# Minibinder design review: an SRPBCC domain-containing protein from Arcobacteraceae

Target sequence: MFKNSITTEIKIKSNIEDVWKEFINFEEYKNWNPAIYEVTGNLKDNEIIKIVVNANGSTMVFKPKILKYKENSELRWLGRLFIPKIFDGEHYFIVKDNLDGTTTFIHGENFSGVLIPFFTKMILDTKKNFEAMNEELKKRAENDL

Starting minibinder: ESLIAEAKEELEEIADEEGHVDDEFVEEQLEALIKAIKEYVPDEDAEELAKLLRELVARLKKK

Structure prediction before any mutation:
């Protein structure tokens, strides 16, 4: 079974609580988030949520399972296509306090499944989408809006 | 080639192991996956993968 991964991070000149507040304000995602349009459901371990993502200018719906939610710390979920082991993605968001008034936002995904080796280029493009989302989150968390 | 042959074997194992699956979400995900394959995978491999995935879904619907 094949594996790949993405890790991105960005330093945000705001405290951890303000960054997290902007991050979980899912109602605003359609106004700023280039990768994820909607997140709905209960952010509780083992719950199934609904996400709506940008797929080349259209929308795609996924129903991942929450693996971990800890306020002001981590959101992690496991998404899969119709059955496991085809193309699974463990997507995570972590905030870390730098203890100087700034926050490191870590954004990544661990991929596994039969199809992973065919999608190396798509995974690189996905990393660019993660970096774009990180930049927009930074702009919002650093602004008075 | 050998990557396609390995994928075929693993898809057969998945098809043997998984139970019945049939809902509109499965069809939507299948078509989105095939679209991604055609965009990112060379045409020869893309055609074979799409065929294997359609066969997988058809088999799971019949279980």
């Amino acid at each position: 079974m094949f594996k790949n991964s993405i890790t991105t991070e960005i330093k945000i000149k705001s405290n951890i609580e303000d960054v997290w507040k902007e991050f979980i304000n899912f109602e605003e995602y359609k106004n700023w988030n280039p990768a994820i349009y909607e997140v709905t459901g209960n952010l509780k371990d083992n719950e199934i949520i609904k996400i709506v993502v940008n797929a080349n200018g259209s929308t795609m719906v996924f129903k991942p399972k929450i693996l971990k939610y800890k306020e002001n710390s981590e959101l992690r979920w496991l998404g899969r296509l119709f059955i496991p082991k085809i193309f699974d993605g463990e997507h995570y968001f972590i905030v870390k306090d730098n203890l100087d008034g700034t926050t490191t936002f870590i954004h990544g995904e661990n991929f596994s499944g039969v199809l992973i080796p065919f999608f190396t280029k798509m995974i690189l493009d996905t990393k660019k989408n993660f970096e774009a989302m990180n930049e927009e989150l930074k702009k919002r968390a650093e602004n008075d809006l | 080639e050998s990557l396609i042959a390995e994928a075929k074997e693993e898809l057969e194992e998945i098809a043997d192991e998984e139970g019945h699956v049939d809902d509109e979400f499965v069809e939507e995900q299948l078509e989105a996956l095939i679209k991604a394959i055609k965009e990112y995978v060379p045409d020869e491999d893309a055609e074979e993968l799409a065929k294997l995935l359609r066969e997988l879904v058809a088999r799971l619907k019949k279980k």

The structures here are models, and every effect on binding should be read as a prediction, not a measurement.

## Around target F82, I86 and F118

The first design changed the binder's E to H at position 6 and L to Y at position 53, and ranked far below the start. H6 met target F2 as E6 had. In helix 3, Y53 kept the leucine's contact with target I86 and added F82, while binder L33 lost F82. The larger ring may have crowded its neighbor.

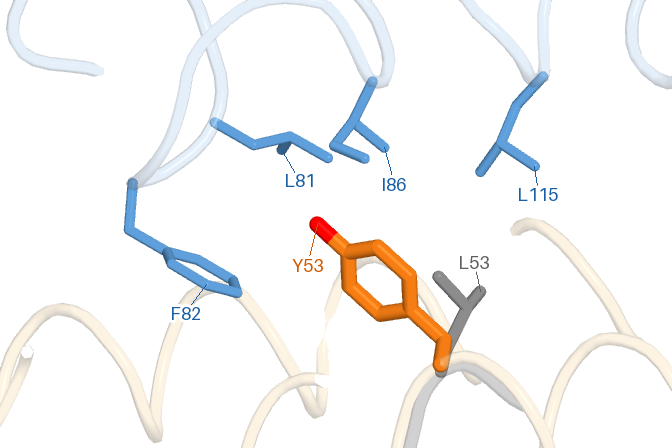
L to Y at binder position 53 near target F82 and I86, with the old side chain gray, the new one orange and target residues blue. In every panel, a dashed line is a polar contact in that particular model; some don't hold up in repeat predictions, and the text doesn't count them.

Changing E to L at position 17, L to K at position 30 and V to Y at position 41 also scored far below the start. L17 gave up the salt bridge to target K85, and K30 only grazed target F82, where leucine had offered a nonpolar partner. Y41 gained a hydrogen bond to the backbone of target F118, which apparently did not compensate.

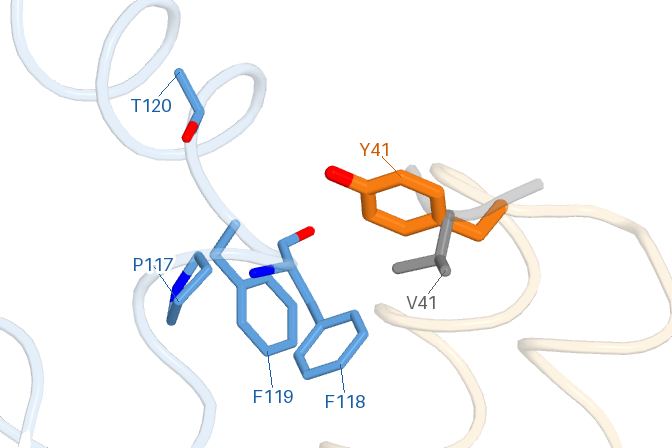
V to Y at binder position 41, with target P117, F118 and F119.

## Helix 1 and the target's N-terminus

I to M at position 4, together with E to L at position 10, ranked better than the start. M4 retained the contact with target F118. Where E10 had touched target V114, L10 also reached F2, plausibly a good nonpolar match, though neither mutation was tested alone. This design became the current lead.

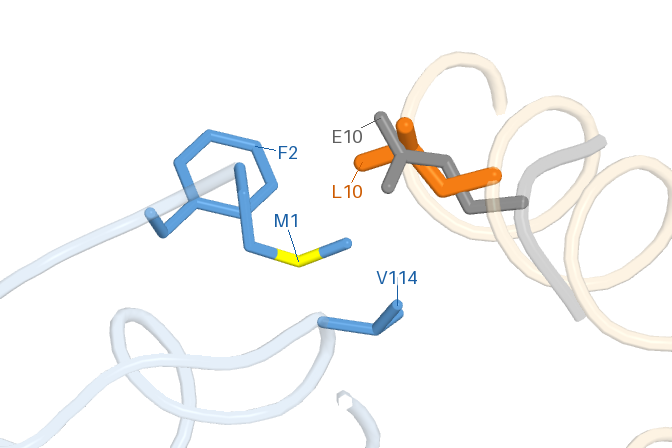
E to L at binder position 10, with target M1, F2 and V114.

## The hydrophobic face and its edges

A design with L to Y at position 33, E to Y at position 39 and L to V at position 53 ranked lower than the current lead. From helix 2, L33 had bridged target L81, F82, L115 and F119; tyrosine kept only L81 and picked up F87. Y39 preserved a hydrogen bond to target N56, while the shorter V53 left target I86. Thinner central packing was a likely cost.

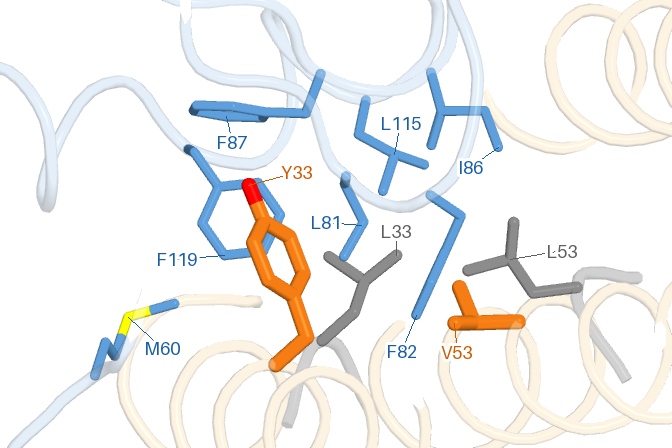
L to Y at binder position 33 and L to V at position 53, with target L81, F82, I86, L115 and F119.

In helix 3, D to I at position 45 and L to Y at position 56 were predicted to diminish binding greatly. I45 firmed up a marginal contact with target F118, and Y56 extended from target I83 to I86. However, binder L33 lost target F119 and binder Y40 lost its hydrogen bond to target D125, suggesting that the local gains disturbed helix 2.

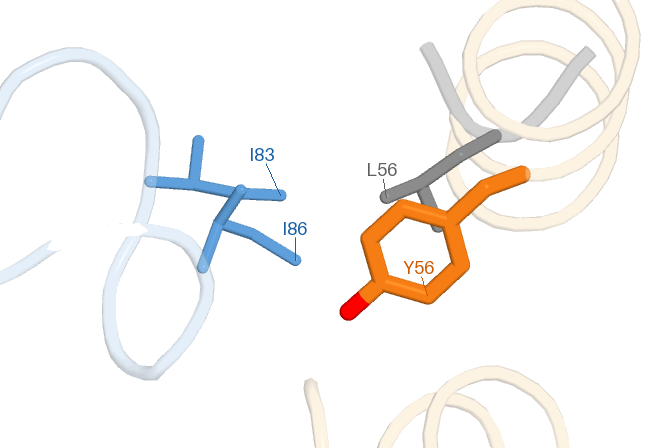
L to Y at binder position 56, with target I83 and I86.

Next came I to W at position 14 and L to Y at position 49, which ranked far worse than the current lead. I14 had rested against target K85, and L49 against target L115 and F118. The mutant could not be placed reliably on the target, so its contacts were unknown. Either ring may have been too bulky.

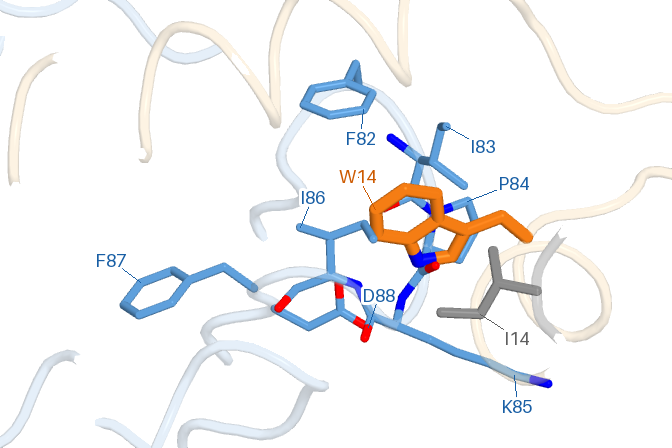
I to W at binder position 14, overlaid on the earlier design's pose, with target residues F82 through D88.

The pairing of L to R at position 3 with L to I at position 49 scored far below the current lead. Charged R3 kept target P117 but lost the leucine's aromatic partners, F2 and F118. I49 held target F118 but lost L115, perhaps because isoleucine branches closer to the backbone. Both mutations reduced nonpolar coverage.

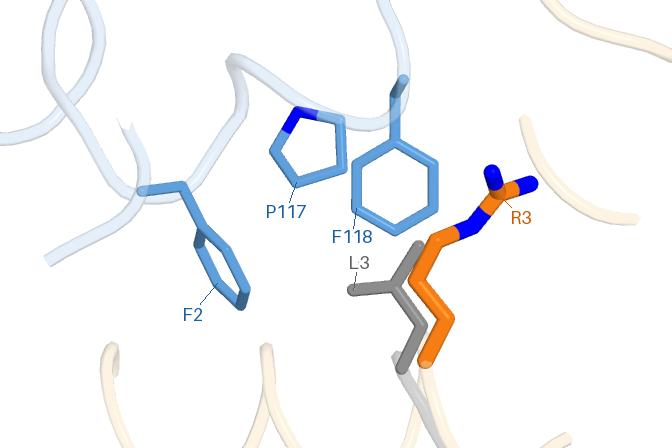
L to R at binder position 3, with target F2, P117 and F118.

Combining L to F at position 10, V to A at position 26 and L to N at position 33 was predicted to be very damaging. F10 added target M1, and A26 still touched target F82. Small, polar N33 retained only target L81, abandoning F82, L115 and F119. Tyrosine had lost the same partners, suggesting that this site suited leucine's shape as well as its hydrophobicity.

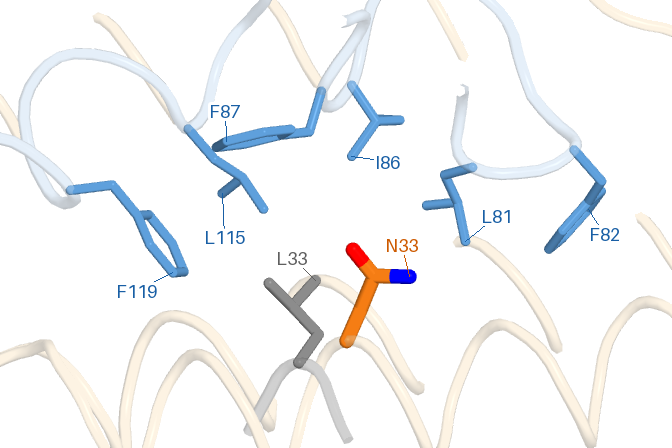
L to N at binder position 33, with target L81, F82, L115 and F119.

With V to M at position 26, L to Y at position 30 and L to V at position 60, the design ranked below the current lead. M26 and Y30 both stayed against target F82, but the shorter V60 no longer reached target I83. Binder Y40 also lost target K121 and D125. The cost could not be assigned to one mutation.

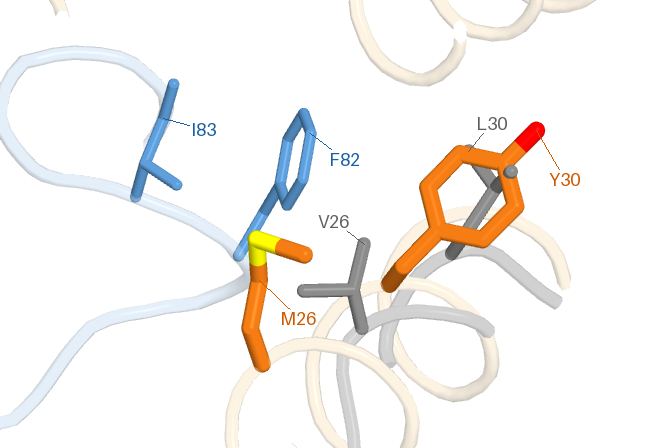
V to M at binder position 26 and L to Y at position 30, with target F82 and I83.

## Near target F2, I83 and P84

L to E at position 10, V to L at position 26 and A to E at position 58 left the ranking about unchanged, and the current lead was kept. The restored E10 traded target F2 for a hydrogen bond to the backbone of M1. L26 maintained the contact with target F82, and position 58 stayed off the interface. This weakened the case that L10 alone explained the earlier gain.

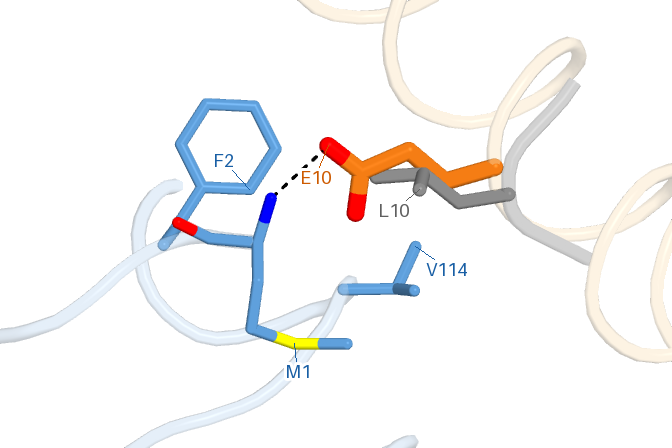
L to E at binder position 10, with target M1, F2 and V114.

The design carrying L to T at position 10, E to F at position 17 and E to D at position 39 ranked worse. T10 touched target V114 but fell short of F2. F17 exchanged the salt bridge to target K85 for nonpolar contact with I83 and P84. D39, a carbon shorter than glutamate, lost the hydrogen bond to target N56. Any of these losses could have mattered.

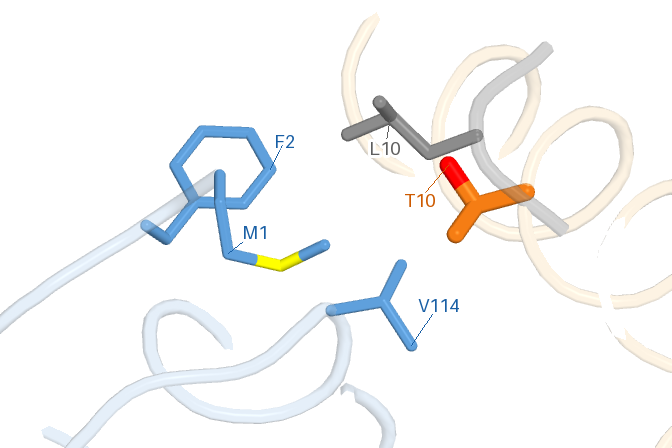
L to T at binder position 10, with target M1, F2 and V114.

E to Q at position 18, L to Y at position 30 and L to A at position 52 together ranked higher than the current lead and replaced it. In the binder's first loop, neutral Q18 lay against target I83 instead of P84. Y30 kept target F82, and position 52 had no stable target contact before or after. Binder V41 gained target F119, but other contacts disappeared, leaving the improvement largely unexplained. Y30 had also appeared in a lower-ranked design, so its effect remained uncertain.

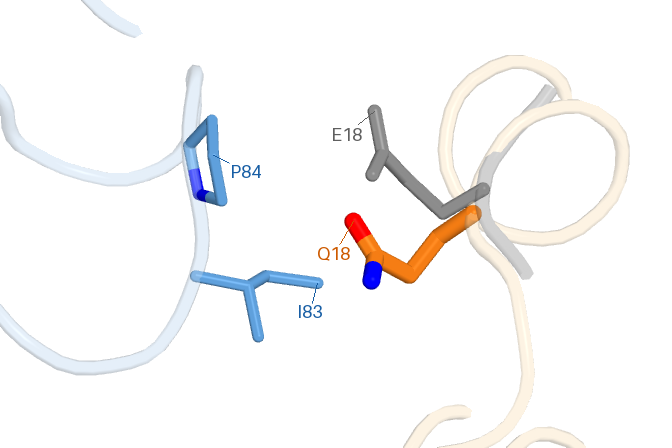
E to Q at binder position 18, with target I83 and P84.

## The rim of the interface and the F118 patch

Mutating Q to F at position 18 and Y to R at position 40 scored below the new lead. F18 touched both target I83 and P84. R40 kept target F119 and M122, lost K121, and formed hydrogen bonds to S58 and the backbone of A55. Meanwhile, binder F25 lost target K63 and binder V26 lost target F82, so the new polar contacts may have come at the expense of packing along helix 2.

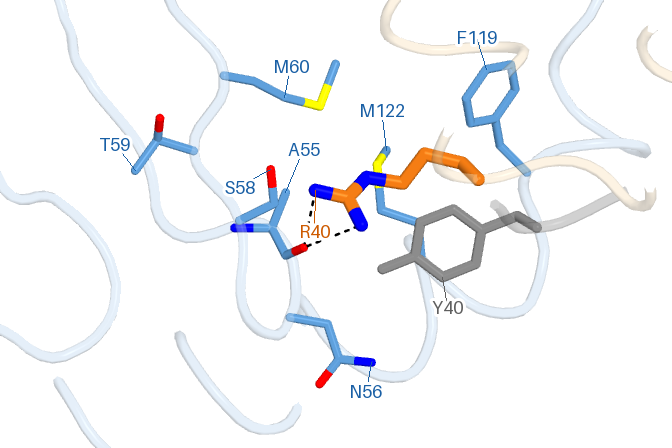
Y to R at binder position 40, with target A55, S58, F119 and M122.

L to Y at position 10 with Q to V at position 18 was predicted to diminish binding. Y10 kept target F2 and V114 and added M1, including a hydrogen bond to its backbone. V18 made only a glancing contact with target I83. That loss or the ring's bulk may have outweighed the added contact.

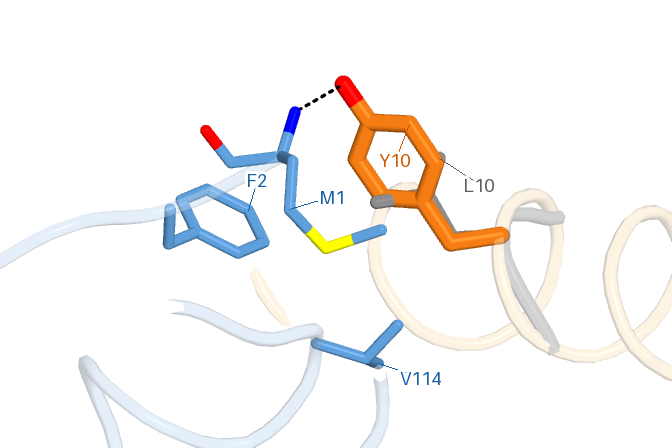
L to Y at binder position 10, with target M1, F2 and V114.

Two previously tried mutations, E to L at position 17 and L to I at position 49, ranked far worse when paired. Again the salt bridge to target K85 vanished, and I49 lost target L115. Binder L3 also came away from target F2, P117 and F118. The repeated losses supported keeping E17 and L49, without separating their contributions.

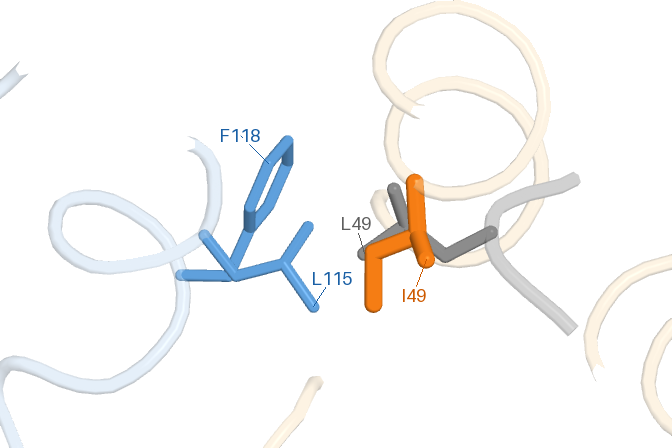
L to I at binder position 49, with target L115 and F118.

A to K at position 7, A to D at position 36 and V to I at position 41 gave a design that scored far below the current lead. A7 had touched only target F118, whereas K7 spread across F2, V114 and P117 too, as binder L3 lost F2 and P117. D36 left target F119 for M60, and I41 kept the valine's contacts. Larger, charged side chains probably fitted these nonpolar sites poorly.

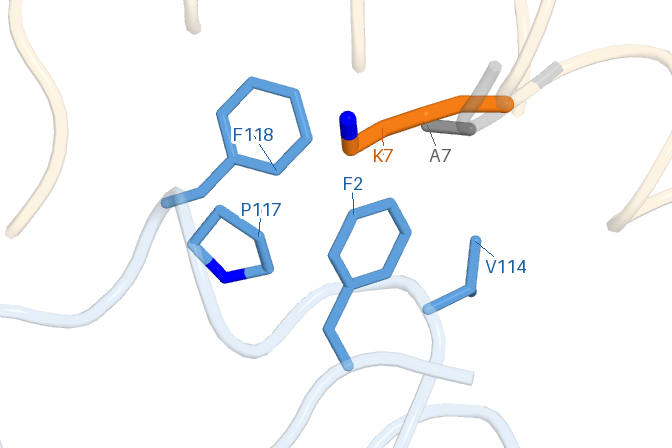
A to K at binder position 7, with target F2, V114, P117 and F118.

Replacing L with F at position 3 and L with V at position 10 lowered the ranking. F3 preserved the contacts with target F2, P117 and F118. V10 kept target V114 but lost F2, as threonine had, suggesting that short, branched side chains lacked the reach for this site.

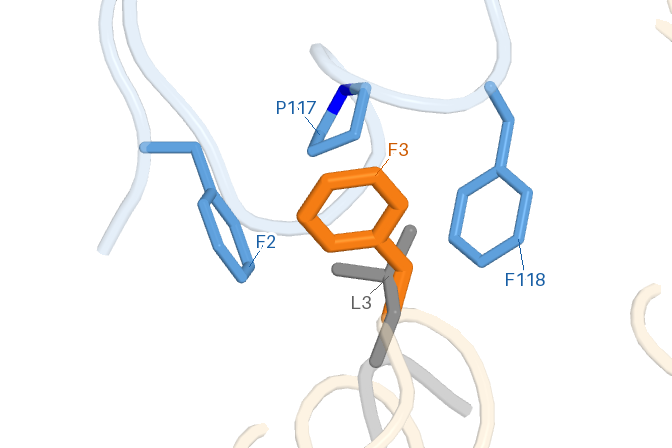
L to F at binder position 3, with target F2, P117 and F118.

## Helices 2 and 3 along target F119, F82 and F118

A to S at position 36 with V to Y at position 57 was predicted to be advantageous, and this design became the current lead. Unlike aspartate, serine stayed against target F119. Y57 met target F82 as valine had, possibly offering it more surface. No new partners appeared and binder Q18 lost target I83, so the contacts did not clearly explain the gain.

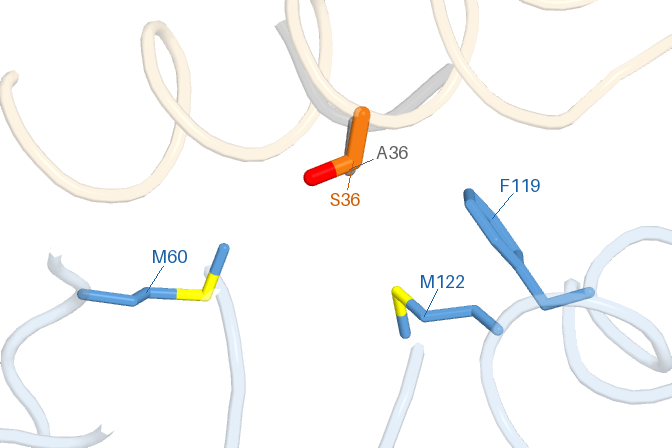
A to S at binder position 36, with target M60, F119 and M122.

L to I at position 3, D to F at position 45 and L to V at position 56 were predicted to be tolerated, ranking about level with the current lead, which was retained. I3 kept target F2, P117 and F118, and F45 touched F118 as aspartate had. V56 dropped contacts with target F82, I83 and I86 that were already faint, so little may have been at stake.

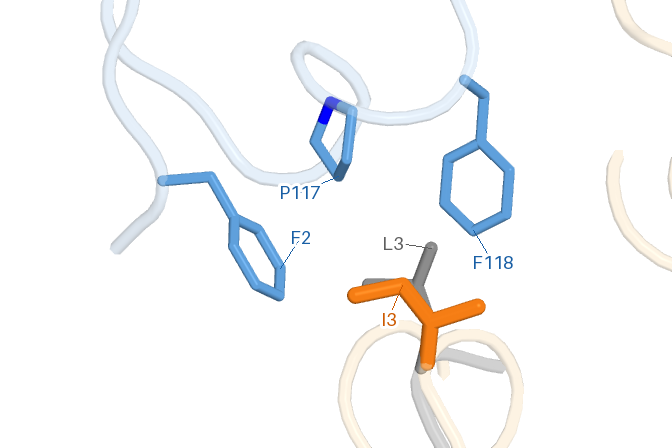
L to I at binder position 3, with target F2, P117 and F118.

## What the predictions favor

The best design carried M4, L10, Q18, Y30, S36, A52 and Y57. It ranked far above the start, with a confidently modeled interface.

Final sequence: ESLMAEAKELLEEIADEQGHVDDEFVEEQYEALIKSIKEYVPDEDAEELAKALRELYARLKKK

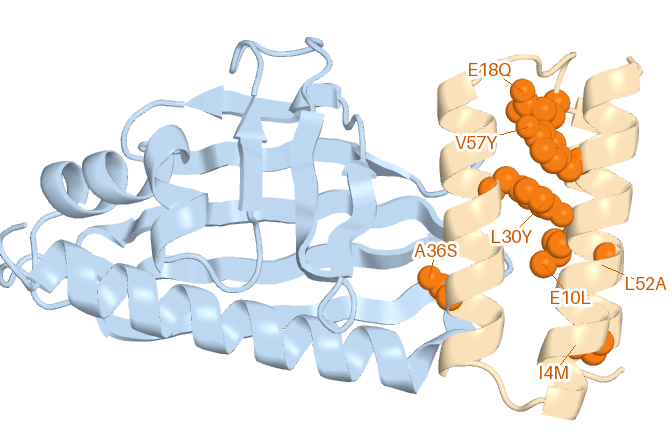
The final complex, with the target pale blue, the binder pale orange and side chains that differ from the start as orange spheres.

The predictions favored close nonpolar packing around target F82, L115, F118 and F119. Binder L33 and L49 looked most worth preserving, since every design that replaced either ranked lower. Target F82 accepted binder V26, Y30 and Y57, while binder I37, Y40 and V41 covered target F119. Binder positions 7 and 36 appeared to need small, uncharged side chains.

Near target F2, the models favored leucine or isoleucine at binder position 3 and leucine at position 10, where glutamate was also tolerated. At the edges, they supported keeping binder E17 for its salt bridge to target K85, and binder Y40 against target K121 and M122.

Because mutations always came in groups, these preferences were inferences. On that evidence, the predictions argued against charges at binder positions 3, 7, 30 and 36, short branched residues at 10, and large aromatic rings at 10, 14, 33, 49, 53 and 56, even where those rings reached more of the target.